The target is DNA polymerase III subunit chi from Alphaproteobacteria.

Target sequence: MSLEQAAFYHLQKTGVLDSLPALVDKIYGLGLRTFIFHQDRGFLQELDRVLWTYTPLSFIPHGVLGSDSPEKLSFSPVWLSNDLSKSDDFDVLVALSPYPVEEISEKIKRVVDMFDGTLETDVQQARDRWQAFSKNKTPCVYWTQSLEGKWEKTFERKAS

Starting binder sequence: MKYTKKQKKLIEELLKEILNSEEFKNLDKNAKEEAFTVIKSYFRSKEPGIFLIFGPELFKELRKLNSKEEVKEYLKKKIEELKKEQ

Co-folded model of the target and the binder:
């Protein structure tokens, strides 16, 4: 089954840890199982703390692969991991580190690709991933963060 | 609510611990957000796994409340419900 959408998030005003929790909360509220990938364990530990405290009024159930027990992970609709190979059986991949587009599990329906838009290398790498998704005829959408921190759709490529 | 008897007991005991804690008792009676933070802090430190199932249900109800005092009364009510289900 082909991927339904790849959505790119070009950060400018805020960092990943400031912007991602609201998006993850929205995905969780839709009842979708979410795999969050970042290659650095320290970042995942910080994201874990942020997701617990994101706002006082919210709670996003989640677990950290390699730190939490298999039992805790089994109750977690959101997984944090530095091992992309464990992303099978999820609805959404949230990628916060470079990843090979060809290695994304066939079961993943949507990709969220969030990157630091102030870094030329990150932008170039995201552009390369966009091109790879486009070659696979995946619908792509590109969100750019405004100076006020709002997300604006700046590009879109439909499946034809 | 589909909790085991052990899970219900652990939730009950943690809610009692929260209500009796200095962090919670010292909160201003209108300090709703701080009360929520204390609740999450206690579950994260002691029983984070249980809170993955209990937390969403709890917070769905807590969001309807308007003060620390309402949170306190809701937790007392929840403790009594858990005791009756055991």
């Amino acid at each position: 089954m082909s991927l339904e959408q790849a959505a790119f998030y070009h950060l400018q005003k805020t960092g990943v840890l400031d912007s991602l929790p609201a998006l993850v909360d929205k995905i969780y509220g839709l009842g979708l199982r979410t795999f969050i990938f970042h290659q650095d364990r320290g970042f995942l530990q910080e994201l874990d703390r942020v997701l617990w405290t994101y706002t006082p009024l919210s709670f996003i159930p989640h677990g950290v692969l390699g730190s939490d027990s298999p039992e805790k992970l089994s109750f977690s609709p959101v997984w944090l991991s530095n091992d992309l190979s464990k992303s099978d059986d999820f609805d959404v991949l949230v990628a916060l580190s470079p990843y090979p587009v060809e290695e994304i599990s066939e079961k993943i329906k949507r990709v969220v690709d969030m990157f630091d838009g102030t870094l030329e290398t990150d932008v170039q790498q995201a552009r390369d991933r966009w091109q790879a998704f486009s070659k696979n005829k995946t619908p792509c959408v590109y969100w750019t963060q405004s100076l006020e921190g709002k997300w604006e759709k700046t590009f879109e490529r439909k499946a034809s | 609510m589909k909790y085991t008897k052990k899970q219900k007991k652990l939730i009950e005991e943690l809610l009692k611990e929260i209500l009796n804690s200095e962090e919670f008792k010292n909160l201003d009676k209108n300090a709703k957000e701080e009360a929520f933070t204390v609740i999450k802090s206690y579950f994260r430190s002691k029983e984070p796994g249980i809170f993955l199932i209990f937390g969403p249900e709890l917070f769905k109800e807590l969001r309807k409340l308007n003060s620390k005092e309402e949170v306190k009364e809701y937790l007392k009510k929840k403790i009594e419900e858990l005791k009756k289900e055991q």

All structures and effects on binding described here are computed predictions, not measurements.

We first evaluate F36L, which is predicted to bind more weakly than its parent, the starting design. In the parent, Phe36 of binder helix 3 rests against Pro56 and Leu57 in a target loop. Leucine is also hydrophobic, but its shorter, branched side chain may fit this patch less well. The variant cannot be placed reliably on the target and is discarded.

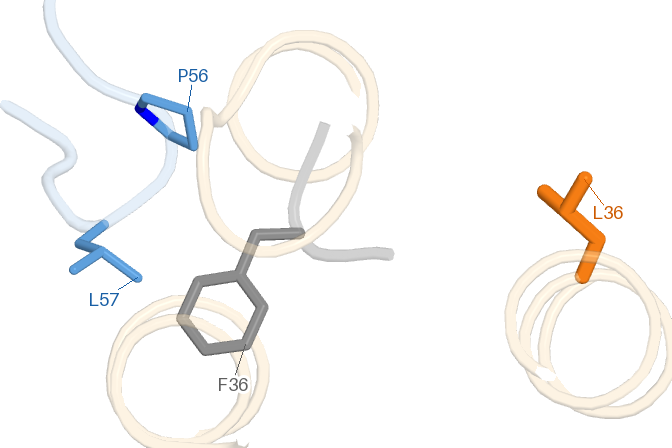
F36L laid onto the parent's pose near target Pro56 and Leu57, with the old side chain gray, the new one orange and target residues blue. Here and below, any dashes link polar atoms that lie close in one sampled model; the text counts only contacts that most of the models share.

The L52F/P56H variant is predicted to associate more readily than the parent. Both edits lie in binder helix 4. Leu52 contacts target Phe59, Pro61, His62 and Lys72; the broader Phe52 keeps Pro61 and Lys72 and trades the others for Trp52, Phe75 and Ser76. Binder Pro56 lies against target Phe59 and Pro61, whereas His56 leans on target Tyr28 and hydrogen-bonds to it. Either edit could explain the gain, and the pair becomes the new parent.

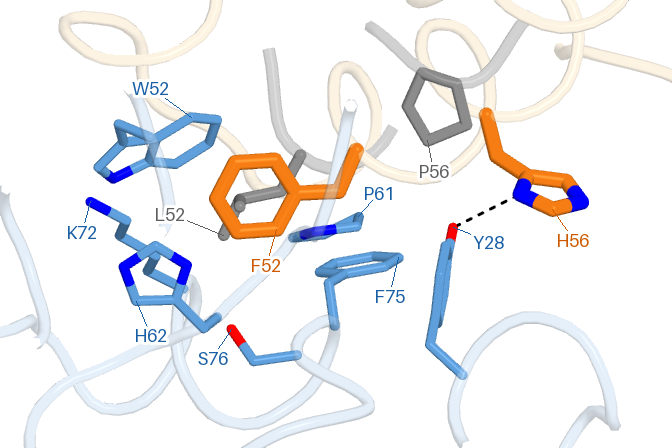
L52F/P56H with target Tyr28, Trp52, Pro61, His62, Lys72, Phe75 and Ser76.

For F36R, the computed strength of binding shrinks sharply. The edit puts a charge where the binder's phenyl ring covers target Pro56 and Leu57, nonpolar side chains that probably offer it no compensation. No dependable complex emerges, and Phe36 stays.

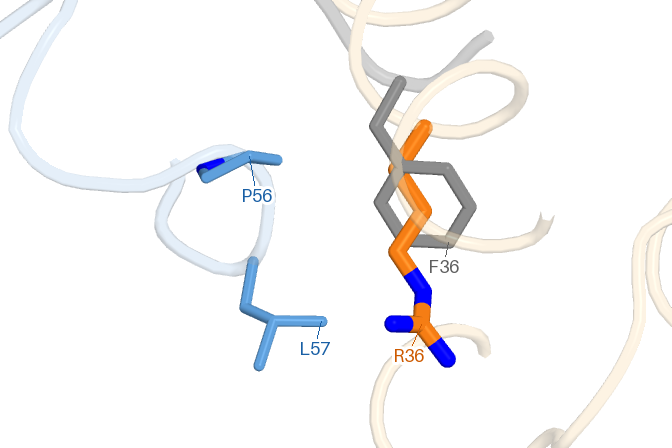
F36R beside target Pro56 and Leu57.

The modelled grip of K40R/F52I is looser than the parent's. Lys40, in binder helix 3, hydrogen-bonds to the target backbone at Trp52, Thr55, Pro56 and Ser58, an arrangement that may not accommodate arginine's wide guanidinium group. Isoleucine, meanwhile, removes the binder ring that spans target Trp52, Pro61 and Phe75. The variant's position is uncertain and the two effects cannot be separated. Neither edit is kept.

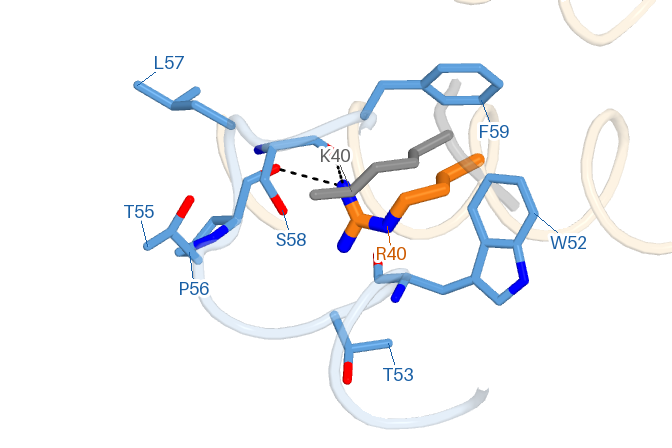
K40R near target Trp52, Thr53, the stretch from Thr55 to Ser58, and Phe59.

In the G49I variant, predicted recognition of the target is poorer. Gly49 of binder helix 4 only grazes target Glu71 and Phe75, while isoleucine presses against both and Lys72. Elsewhere, binder Phe51 gains contacts, but binder Phe36 loses target Pro56, and binder Lys40 and Phe43 lose target Phe59. The added bulk may shift the binder away from the target loop, so glycine is retained.

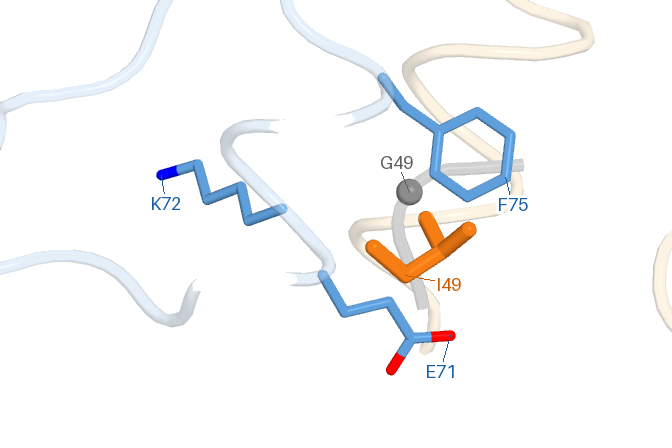
G49I with target Glu71, Lys72 and Phe75.

There is reason to expect that G55Y makes binding much weaker. Gly55, also in binder helix 4, brushes target Phe59, and there may simply be no room for a tyrosine ring between them. The model finds no convincing placement for the variant, and the parent stands.

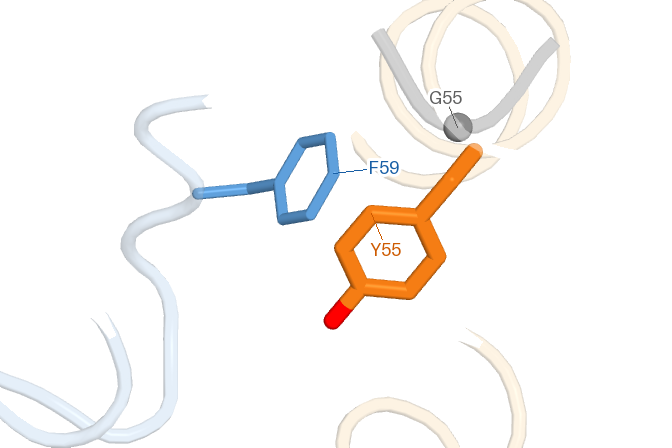
G55Y next to target Phe59.

Next we evaluate F59W, which is predicted to bind more strongly than the parent. The binder's Phe59, in helix 4, touches only the target's own Phe59. Tryptophan keeps that contact, extends over target Leu57 and Ser58, and hydrogen-bonds to the backbone from Pro56 to Ser58, although binder Lys40 gives up its bond to Pro56. A large ring carrying an NH donor seems well suited to a loop that presents both nonpolar surface and backbone carbonyls. The edit is carried forward.

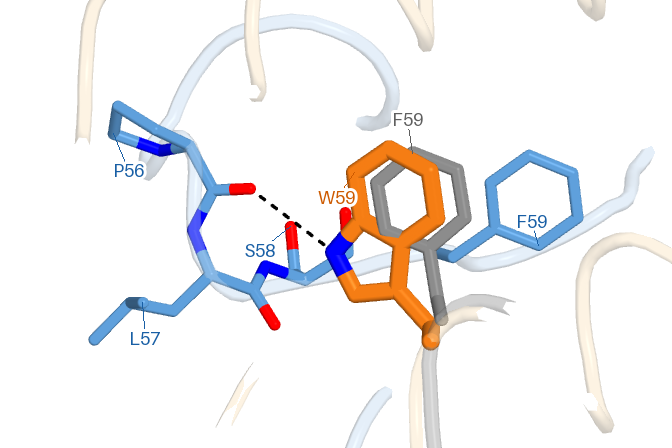
F59W with target Pro56, Leu57, Ser58 and Phe59.

The E33L variant associates more readily than the parent in the model. Glu33, in binder helix 3, contacts only target Pro56, whereas leucine reaches Leu57 as well. Replacing a carboxylate with hydrocarbon probably covers this nonpolar patch more favorably. This variant becomes the parent.

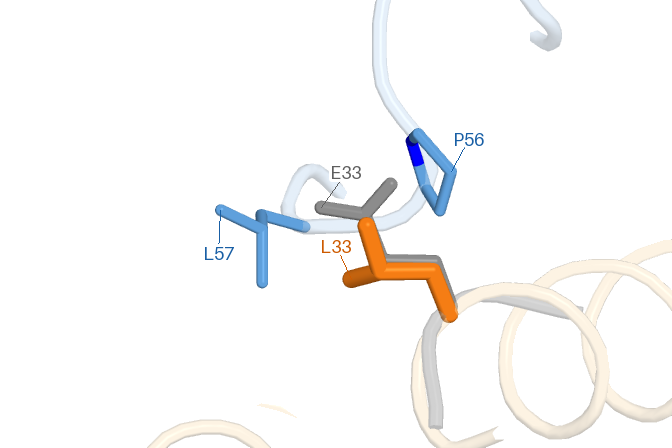
E33L beside target Pro56 and Leu57.

For W59M, predicted binding strength falls steeply. Methionine still touches target Phe59, but loses tryptophan's contacts with Leu57 and Ser58 and its hydrogen bonds to the loop backbone. Binder Lys40 regains its bond to target Pro56, which apparently does not make up the difference. Trp59 stays in the binder.

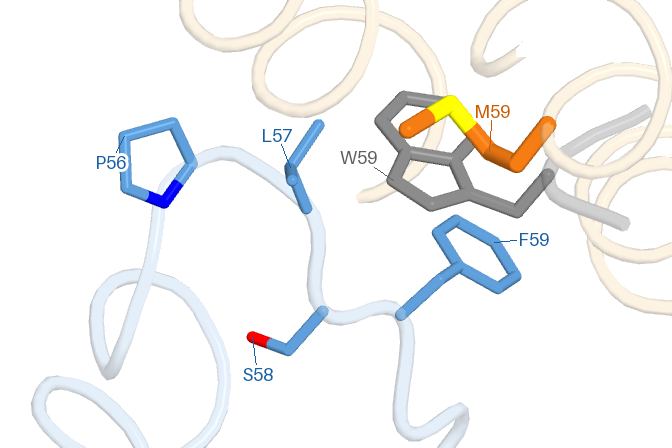
W59M with target Pro56, Leu57, Ser58 and Phe59.

The computed grip of L33T is far looser than the parent's. Threonine, shorter and more polar than leucine, keeps target Pro56 but no longer reaches Leu57, and binder Trp59 also loses touch with Leu57. Together with the glutamate comparison, this suggests that covering the target's Leu57 matters. Leu33 is retained.

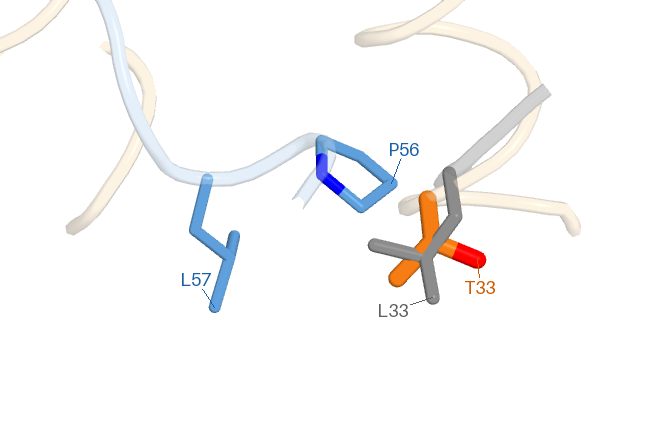
L33T beside target Pro56 and Leu57.

In the W59Y variant, modelled recognition is much poorer. Tyrosine is aromatic and can donate a hydrogen bond, yet, like phenylalanine and methionine, it contacts only target Phe59. Its hydroxyl makes none of tryptophan's bonds to the loop backbone, so ring size and donor placement both appear important. The parent is unchanged.

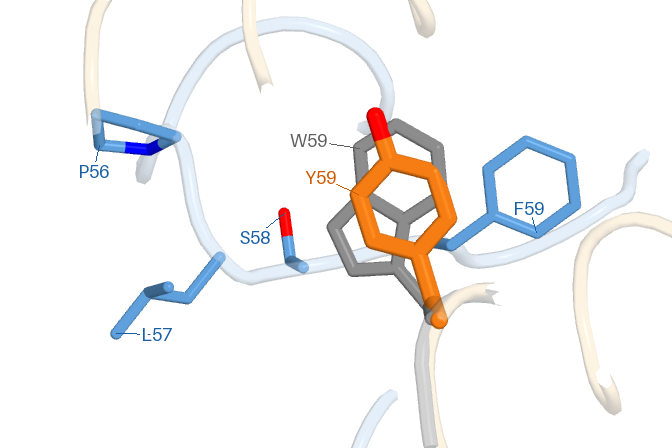
W59Y with target Pro56, Leu57, Ser58 and Phe59.

We can expect W59Q to make binding much weaker. Glutamine offers an NH donor but lacks the broad face that binder Trp59 lays over target Leu57, Ser58 and Phe59. No trustworthy bound arrangement is found, suggesting that a donor alone is insufficient, and the edit is dropped.

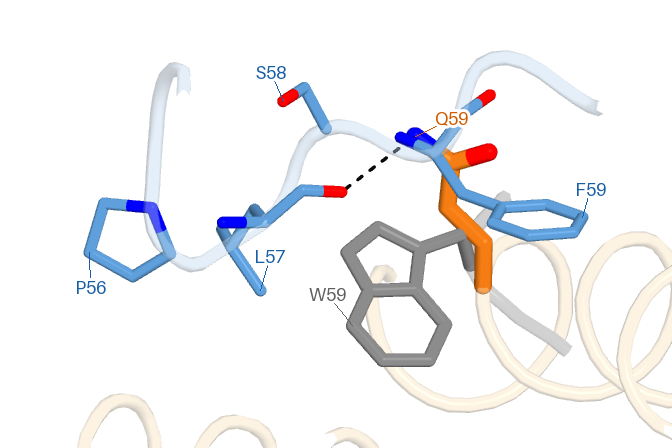
W59Q near target Pro56, Leu57, Ser58 and Phe59.

On evaluation, F36M/E47D/P48S is predicted to bind more strongly than the parent. Flexible Met36 preserves phenylalanine's contacts with target Pro56 and Leu57, so this binder position need not be aromatic. In the loop between binder helices 3 and 4, Glu47 only skims target Lys72, whereas Asp47 hydrogen-bonds to target Ser69. Ser48 lightly touches target Glu71, where proline had no steady contact.

New hydrogen bonds also join the binder backbone at Arg44 and Lys46 to target Lys72, and at Gly49 to target Glu71. Removing proline may let the loop settle against the target, but no single edit can be credited. All three are carried forward.

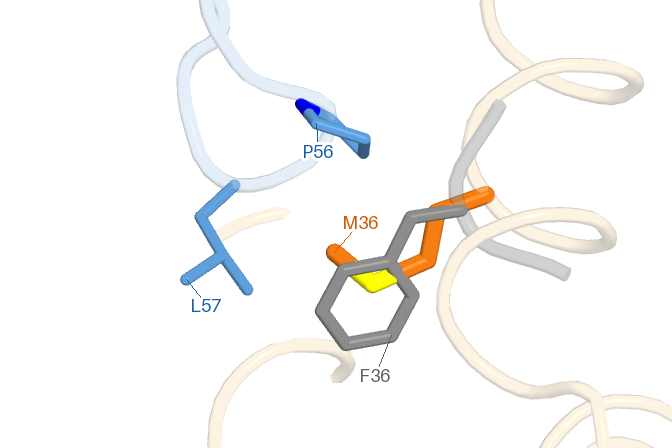
The F36M edit beside target Pro56 and Leu57.

The M36W/R44H/H56S variant is predicted to associate far less readily than the parent. Binder Trp36 contacts the same target Pro56 and Leu57 as methionine. At the end of binder helix 3, His44 gains a hydrogen bond to target Trp52 but forfeits arginine's salt bridge with target Asp48 and the backbone bond to Lys72. Binder Ser56 still hydrogen-bonds to target Tyr28 without histidine's ring contact, and binder Asp47 approaches the like-charged target Asp68. Any of these changes could contribute, and none of the edits is kept.

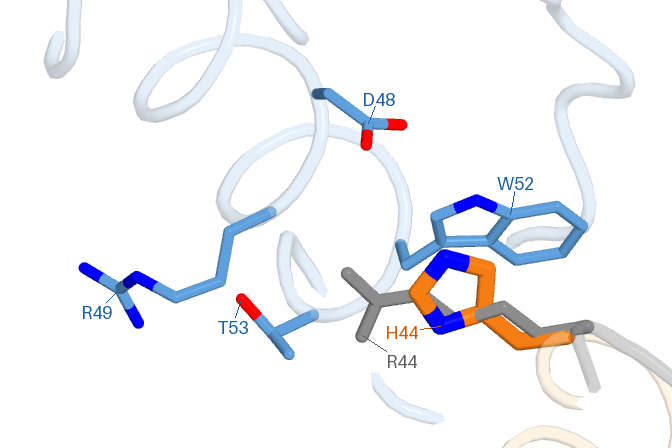
The R44H edit with target Asp48, Arg49, Trp52 and Thr53.

For K40M, computed binding strength shrinks greatly, and the complex is no longer well defined. Methionine resembles the lysine stem that lies against target Trp52 and Phe59, but lacks the ammonium group that bonds to the backbone of target Trp52, Thr55 and Ser58. Those bonds probably anchor the binder, and Lys40 stays.

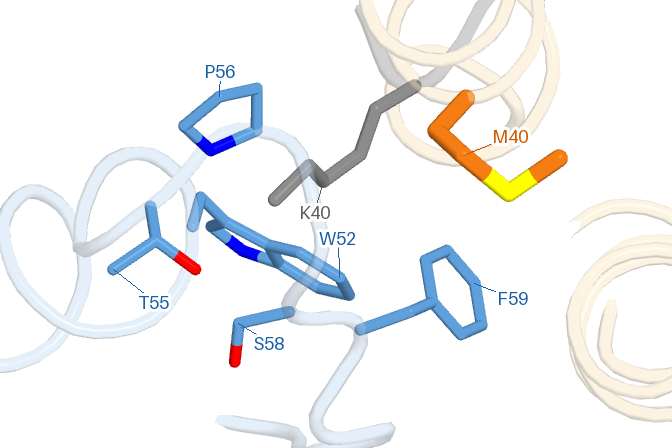
K40M near target Trp52, Thr55, Pro56, Ser58 and Phe59.

The best design overall is E33L/F36M/E47D/P48S/L52F/P56H/F59W. It is predicted to bind far better than the starting design, with a confidently modelled interface.

Final binder sequence: MKYTKKQKKLIEELLKEILNSEEFKNLDKNAKLEAMTVIKSYFRSKDSGIFFIFGHELWKELRKLNSKEEVKEYLKKKIEELKKEQ

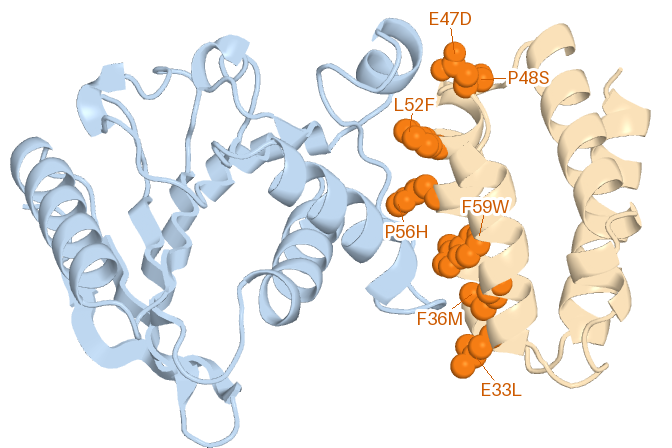
The final complex, with the target pale blue, the binder pale orange and side chains that differ from the start as orange spheres.

The predictions favor a binder that grips the target loop from Thr55 to Phe59 through both its backbone and its nonpolar side chains. Binder Lys40 and Trp59 supply hydrogen bonds to that backbone, with Trp59 also covering the loop's surface. Leucine at binder position 33 and methionine or phenylalanine at 36 cover target Pro56 and Leu57.

Around this core, the favored design places Phe52 among target Trp52, Pro61 and Phe75, His56 against target Tyr28, Arg44 opposite target Asp48, and the loop carrying Asp47 and Ser48 along target Ser69, Glu71 and Lys72. These choices are less certain, because they were tested only in combinations. The predictions argue against bulk at binder Gly49 and Gly55, polar or charged side chains at 33 and 36, leucine at 36, removal of the ammonium group at 40, and smaller substitutes for Trp59.